# Shaping a nanobody against an Algoriphagus PIN domain protein

The target is a PIN domain-containing protein from Algoriphagus.

Target sequence: MASSYFLDSDVILDFLLKRLPFNIGAKQIFQLSFNHRVKIFVSSLAITNVHYICTKAVGKEESLLLLEELADLVKILSVGEKEIFSAMKSGFPDFEDAIQHFTALQDSQIEGIITRNTADFRKSKLPIYSPESFLALFK

Starting nanobody, numbered sequentially along the chain: QVQLVESGGGLVQAGGSLRLSCAASGIISDIYMLAWYRQDPGKQRALVARIRRNGSIKYDDSVKGRFTISRDNAKNTVHLQMNSLKPEDTAVYYCNALLFFDLEFYWGQGTQVTVSS

Predicted complex (target, then binder):
């Protein structure tokens, strides 16, 4: 029974754009998913943001190819009206992080959120892990 | 070091068949995406067919129903069965691999396919 975690879009970008030193931990998280050690969830908003940023870096065709492979390693949760309105009322310091939080709450089996920006999630009702603290769970 | 070596090209009459093969060496981990591209003189390489690690396949519209891509993960090979060949299929064909965890694309040196009328 693989445990379930929600992954912030910045960690996806750390991997896909090879952003040192953060790409090392990000790669290991996706390798855990590839090996069925963990179930990784992301928001549909994160997918659109990742496509936008990756397209600027590597081009449109290459970005879509990378996203197709990523989609096999993650489960995508839809961002809907409920998540948007909850985020608007939340008092989170960052609106996009609030959306990510409320999207993660859609599935009660999600045990935590993985992000480099742990302080931005200080209001979260879910456990918050840095990539490093998350990977320590699997040592 | 990853190397891709194509084989199976050559001269064939229109209506005939060829089978291209690409052998990958130097791979330590899984290949996530394997593809065939072609290059016409003076143009950029264009996708002919690709097969993802999960088995999903995409073909260029001009080859659908005539070409079949397949992969053998145990041998790290990819094949392109080219049936009902036409003179416009004449090109240099390149094997391509994306190793997802490396985030690197690798290319072969190409194999010539010539279809005479």
């Amino acid at each position: 029974m693989a445990s379930s975690y929600f992954l912030d879009s910045d960690v996806i970008l750390d991997f896909l754009l090879k952003r040192l030193p953060f790409n090392i931990g990000a790669k290991q998280i996706f390798q855990l998913s590839f090996n069925h050690r963990v179930k990784i969830f992301v928001s549909s908003l994160a997918i659109t943001n990742v496509h936008y940023i990756c397209t600027k870096a590597v081009g449109k065709e290459e970005s879509l190819l990378l996203l197709e492979e990523l989609a096999d390693l993650v489960k995508i949760l839809s961002v809907g009206e409920k998540e948007i309105f909850s985020a608007m009322k939340s008092g989170f310091p960052d609106f996009e992080d609030a959306i990510q939080h409320f999207t993660a709450l859609q599935d009660s089996q999600i045990e935590g959120i993985i992000t480099r920006n742990t302080a931005d999630f200080r209001k979260s009702k879910l456990p918050i892990y840095s990539p490093e603290s998350f990977l320590a769970l699997f040592k | 070091q990853v190397q891709l070596v194509e084989s199976g090209g050559g001269l064939v009459q229109a209506g005939g068949s060829l089978r291209l093969s690409c052998a990958a060496s130097g791979i330590i981990s899984d290949i996530y995406m394997l593809a065939w591209y072609r290059q016409d003189p003076g143009k950029q390489r264009a996708l002919v067919a690709r097969i993802r690690r999960n088995g999903s396949i995409k073909y260029d519209d001009s080859v659908k129903g005539r070409f079949t891509i397949s992969r053998d993960n145990a041998k790290n090979t990819v094949h392109l069965q080219m049936n009902s060949l036409k003179p416009e299929d004449t090109a240099v064909y390149y094997c391509n691999a994306l190793l997802f965890f490396d985030l690197e694309f690798y290319w072969g040196q190409g194999t010539q396919v010539t279809v005479s009328s």

Every structure and outcome here is a prediction, and none comes from a binding experiment.

## The CDR3 tip and CDR1

The first mutant changes the binder with Phe101Leu. In the starting design, which is the current lead, this CDR3 ring lies against target Phe15, Lys27, Phe30, Gln31, Phe34 and Leu73. Computed binding goes down. Leucine keeps only target Phe30, Gln31 and Phe34, and a new salt bridge from binder Asp102 to target Lys27 does not make up the difference. The smaller side chain probably cannot span the patch.

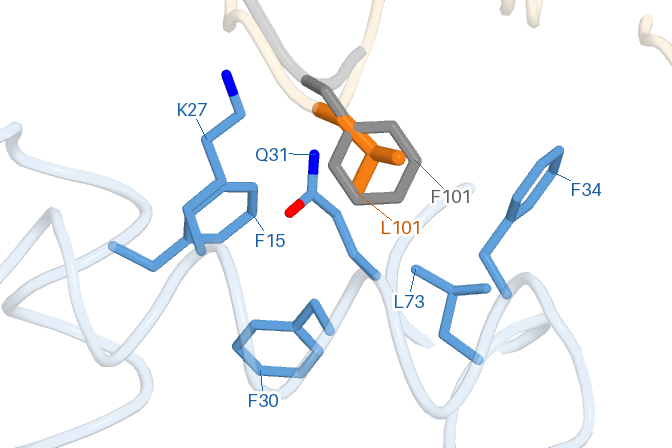
Phe101Leu, with the old side chain in gray, the new one in orange, and target residues including Phe15, Phe30, Phe34 and Leu73 in blue. The close-ups each come from a single predicted structure, whose polar contacts are dashed; some don't hold up in repeat predictions, and the text doesn't count them.

The next mutant combines Asp30Tyr, Phe101Ile and Asp102Glu. Binder Phe101 covers the patch just described, while Asp30 and Asp102 only graze target Phe34 and Lys18, respectively. It comes out far behind in the prediction. Tyr30 meets target Phe34 and Asp72, Glu102 brushes target Lys27 and Gln31, and Ile101 has the same reduced reach as leucine. Losing the ring may contribute, but this mutant cannot separate the changes.

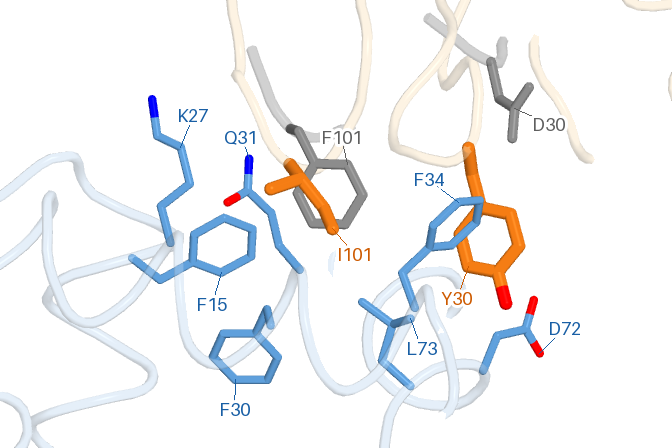
Phe101Ile and Asp30Tyr, with target residues including Phe15, Phe30, Phe34 and Asp72.

Asp30Tyr now comes alone, replacing the CDR1 aspartate at the edge of target Phe34. Computed binding drops sharply. Tyrosine rests against Phe34, but binder Met33 loses its hold on target Leu65 and Glu69. The bulky ring may gain its own contact by displacing the rest of the loop.

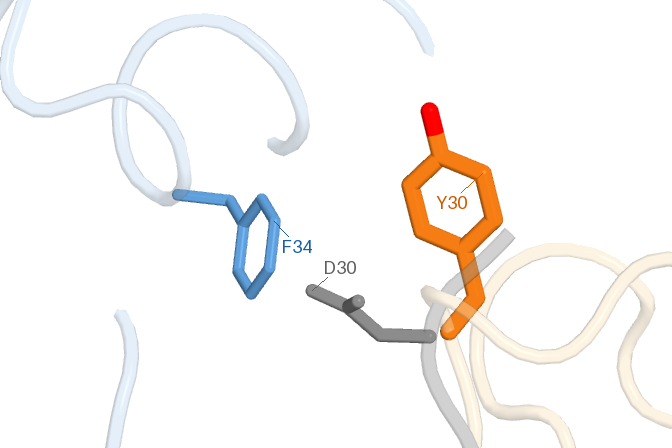
Asp30Tyr beside target Phe34.

Met33Ile replaces the binder methionine that lies across target Leu65 and Glu69. The prediction puts this mutant far behind the current lead. Isoleucine touches the same residues, binder Tyr32 gains contact with target Glu69, and binder Asp102 pairs with target Lys27. These contacts do not explain the drop.

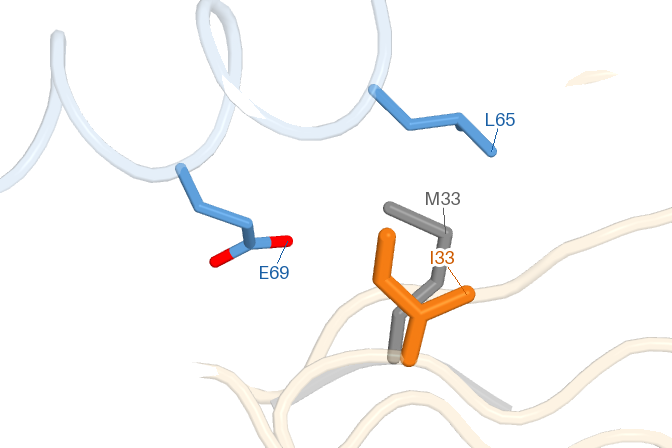
Met33Ile with target Leu65 and Glu69.

## The acidic helix and the hydrophobic patch beside it

Arg52His alters CDR2, where the arginine forms salt bridges with target Glu69 and Asp72, lies along target Glu68 and hydrogen-bonds to its backbone. Computed binding goes down by a wide margin. Histidine makes only a hydrogen bond to Glu69, and binder Asn54 loses its bond to target Asp72, although binder Arg45 and Arg50 find new salt bridges. A short, mostly neutral ring seems a poor substitute for a long cation that reaches several acidic groups at once.

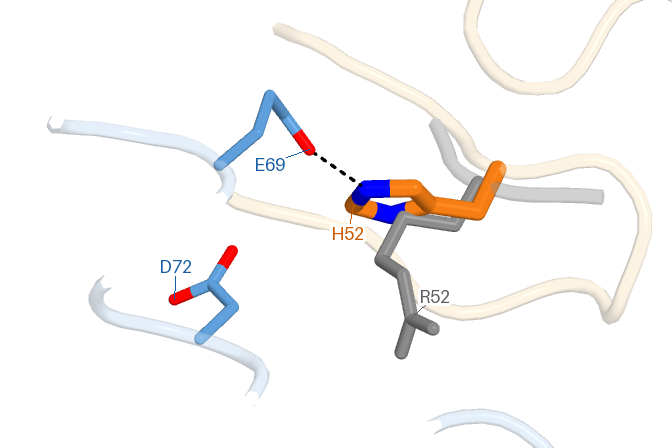
Arg52His with target Glu69 and Asp72, the old binder superimposed on the new pose.

Asp30Ser, Phe100Trp and Leu103Met come together. Binder Asp30 skims target Phe34, while Phe100 sits among target Phe15, Leu16, Leu66, Glu69, Leu70 and Leu73. Binder Leu103 touches target Phe15, Leu16, Lys18 and Leu66. The mutant falls far behind in the prediction, and its placement is too uncertain to read new contacts from. Tryptophan may be too large for the pocket, though the other changes could also be responsible.

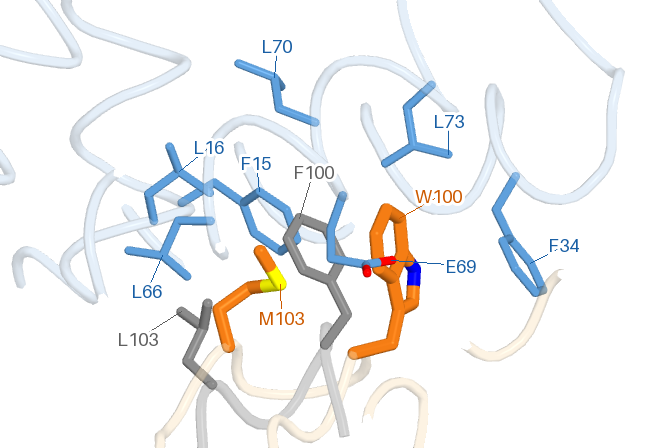
Phe100Trp and Leu103Met, with target residues including Phe15, Leu16, Leu66 and Leu70.

Another mutant carries Asp30Glu, Asn54Lys and Phe100Met. In the current lead, Asp30 borders target Phe34, Asn54 hydrogen-bonds to target Asp72, and Phe100 fills the leucine-rich pocket. Computed binding goes down. Glu30 still only brushes Phe34 and Lys54 forms a salt bridge with Asp72, but Met100 touches just target Phe34 and Glu69. Binder Met33 also loses its contacts. The vacated pocket is a plausible cause, although that change is not isolated.

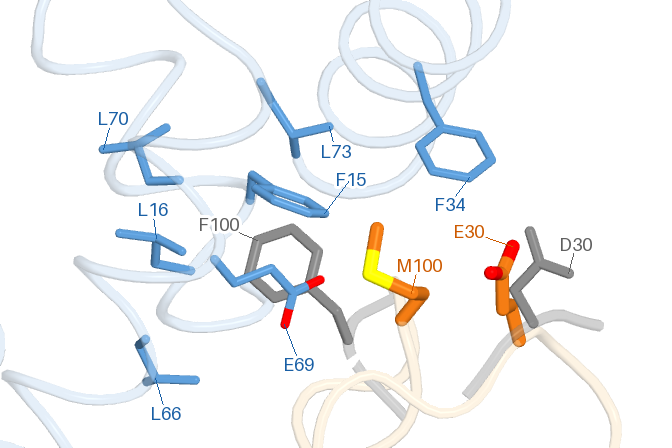
Phe100Met and Asp30Glu, with target residues including Leu16, Phe34, Glu69 and Leu70.

Phe101Ile is next tried alone, replacing the ring that reaches from target Phe30 and Phe34 to Phe15 and Leu73. It comes out far behind in the prediction, with no reliable placement on the target. As with leucine, the likely problem is that a compact aliphatic group cannot cover what a broad aromatic face does.

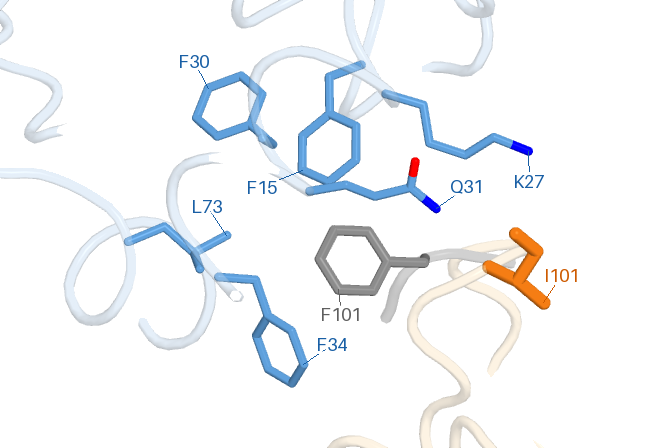
Phe101Ile with target Phe15, Lys27, Phe30, Gln31, Phe34 and Leu73.

Arg52Asn, Asn54Tyr and Phe101Trp alter both regions. Binder Arg52 and Asn54 between them hold target Glu68, Glu69 and Asp72, while Phe101 covers the aromatic patch. Computed binding falls steeply. Asn52 makes no lasting contact, and Tyr54 turns to target Phe34. Trp101 keeps most of the patch and adds a backbone hydrogen bond to target Lys27, but misses target Leu73. Losing the arginine's salt bridges would fit the histidine result, so tryptophan's own effect remains unknown.

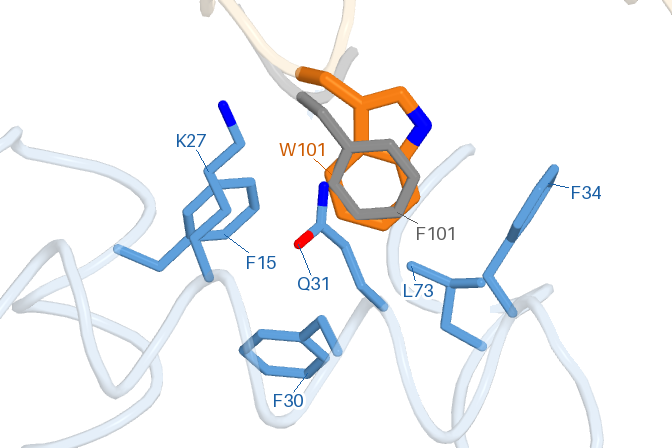
Phe101Trp with target Phe15, Lys27, Phe30, Gln31, Phe34 and Leu73.

## The flanks of CDR1 and CDR3

Ser29Glu changes a binder residue with no regular partner on the target. The mutant comes out about level in the prediction, and the starting design remains the current lead. Glutamate finds no partner either, and binder Met33 slips off target Glu69. The added charge probably faces solvent.

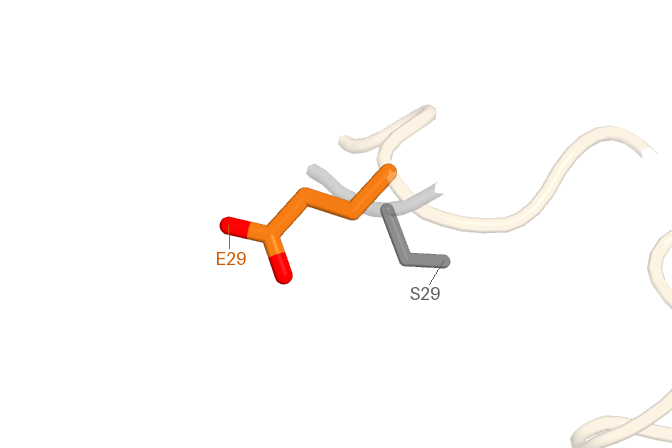
Ser29Glu, with no target residue near enough to draw.

The next mutant joins Leu34Met, Asp102Glu and Phe105Trp. Binder Leu34 has no sustained target contact, Asp102 grazes target Lys18, and Phe105 rests on target Glu62 and Leu65. Computed binding goes up, and all three changes enter the current lead. Glu102 forms a salt bridge with target Lys27 and a backbone hydrogen bond to target Lys18. Trp105 lies against target Glu62 and Leu66, while Met34 stays out of the interface. Glutamate's longer reach and the larger ring may both help, but neither can be credited alone.

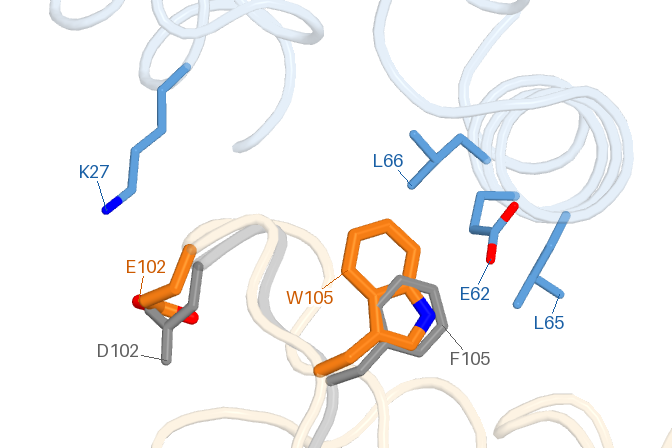
Phe105Trp and Asp102Glu with target Lys27, Glu62, Leu65 and Leu66.

## Around target Phe34 and Glu69

Tyr32Trp, Met33Phe and Arg52Gln are made on this new lead. Here Tyr32 touches target Phe34 and Glu69, Met33 touches target Leu65, and Arg52 holds target Glu68, Glu69 and Asp72. The mutant comes out behind in the prediction. Trp32 adds target Asp72 and Leu73 and a hydrogen bond to Glu69, which Phe33 also reaches. Gln52 hydrogen-bonds to target Glu68 and Glu69 but cannot form salt bridges. The missing charge may outweigh the extra packing, or the larger rings may crowd each other.

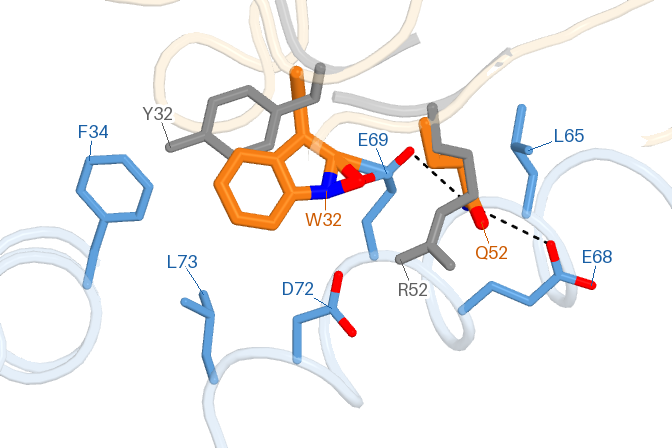
Tyr32Trp and Arg52Gln, with target residues including Phe34, Glu68, Glu69 and Asp72.

Phe101Ile returns in the current lead, where the ring still spans target Phe15, Lys27, Phe30, Gln31, Phe34 and Leu73. Computed binding goes far down. Isoleucine loses Phe15 and Leu73 while keeping the rest. Its large predicted cost in both backgrounds suggests that this site needs the ring's reach.

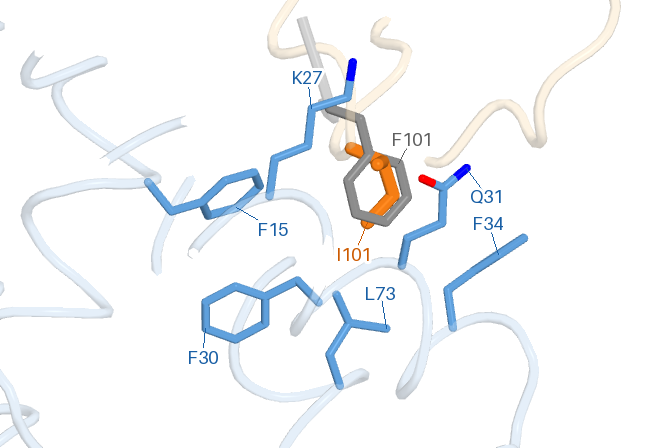
Phe101Ile among target residues including Phe15, Phe30, Phe34 and Leu73.

Tyr32Ala removes the binder ring that lies against target Phe34 and Glu69. This mutant comes out ahead in the prediction and becomes the current lead. Alanine touches only Glu69, while binder Arg52 and Lys58 gain salt bridges to target Glu68 and Glu61, respectively. Binder Phe100 loses target Leu70, and Phe101 loses target Phe15. Less bulk may let the charged groups settle closer to the acidic helix, a reminder that a residue can touch the target without helping.

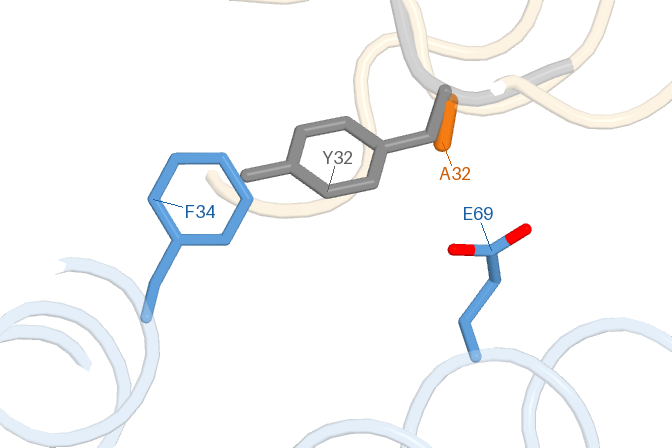
Tyr32Ala with target Phe34 and Glu69.

Ala32Val, Arg50Lys and Arg53Ala follow together. Binder Ala32 touches target Glu69, Arg50 lies on target Leu65 and pairs with Glu68, and Arg53 leans on target Phe34. There is a large fall in computed binding. Val32 shifts to Phe34, which Ala53 scarcely reaches, and Lys50 pairs with target Glu68 and Glu69. Binder Arg52 loses its packing and backbone hydrogen bond at Glu68, and Met33 leaves Leu65. A disturbed CDR2 fit is a likely reason, though no single change can be blamed.

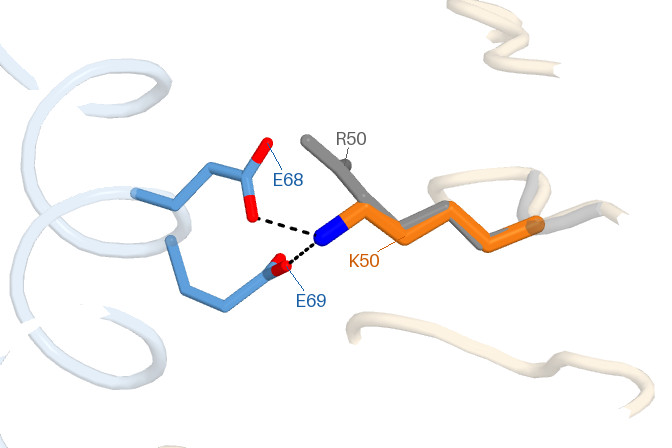
Arg50Lys with target Glu68 and Glu69, the old binder superimposed on the new pose.

Met33Ile is now made in the current lead, where the methionine touches only target Leu65. Computed binding goes up, and the change is kept. Isoleucine reaches both target Leu65 and Glu69. Binder Asp30, Phe100 and Leu103 gain contacts with target Phe34, Leu70 and Leu66, respectively, although the salt bridges gained with Tyr32Ala disappear. The same change comes out far behind in the prediction for the starting design, so its effect depends on context. Perhaps branched isoleucine fits only once neighbouring Tyr32 is trimmed, but the backgrounds also differ at binder positions 34, 102 and 105.

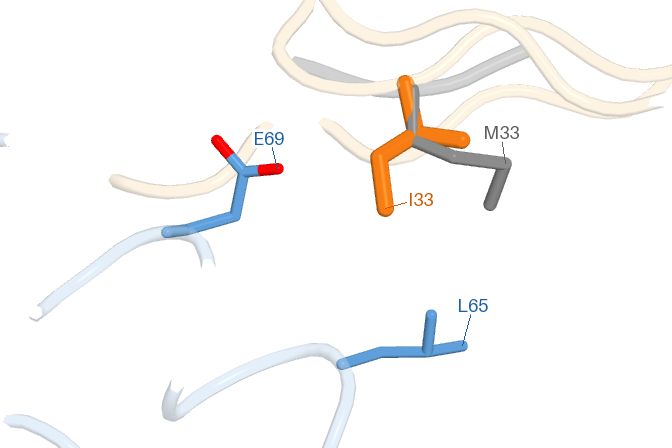
Met33Ile beside target Leu65 and Glu69.

## The whole interface

The best design overall carries Tyr32Ala, Met33Ile, Leu34Met, Asp102Glu and Phe105Trp. It comes out far ahead of the start in the prediction, with a confidently modelled interface.

Its sequence: QVQLVESGGGLVQAGGSLRLSCAASGIISDIAIMAWYRQDPGKQRALVARIRRNGSIKYDDSVKGRFTISRDNAKNTVHLQMNSLKPEDTAVYYCNALLFFELEWYWGQGTQVTVSS

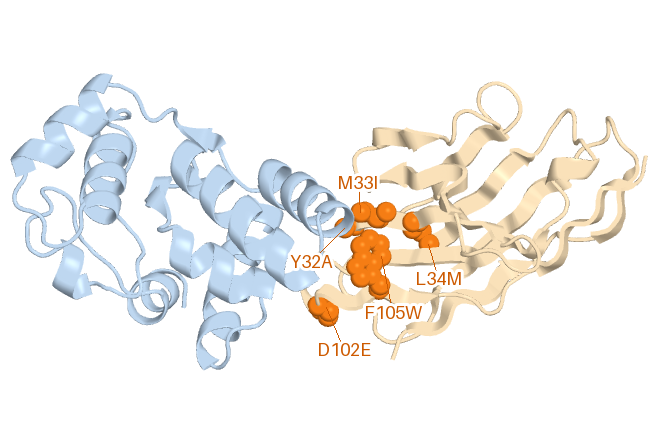
The whole final complex, with the target in pale blue, the binder in pale orange and the side chains that differ from the start as orange spheres.

Against this target, the predictions favor a hydrophobic CDR3 flanked by complementary charges. Phenylalanine is preferred at binder position 101, where it spans target Phe30, Phe34 and Leu73. Binder Phe100 and Leu103 cover the surface around target Phe15, Leu16 and Leu66, although their replacements are tested only in combinations. At the rim, binder Glu102 and Glu104 pair with target Lys27 and Lys18, and Trp105 rests on target Glu62 and Leu65, with a hydrogen bond to Glu62.

On the acidic helix, the predictions favor a long positive side chain, binder Arg52, against target Glu68, Glu69 and Asp72, supported by binder Asn54. In CDR1 they favor a small residue at position 32, and isoleucine at 33 in that setting. They argue against leucine or isoleucine at 101, tyrosine at 30 and giving up the charge at 52, even when such mutants pick up contacts elsewhere.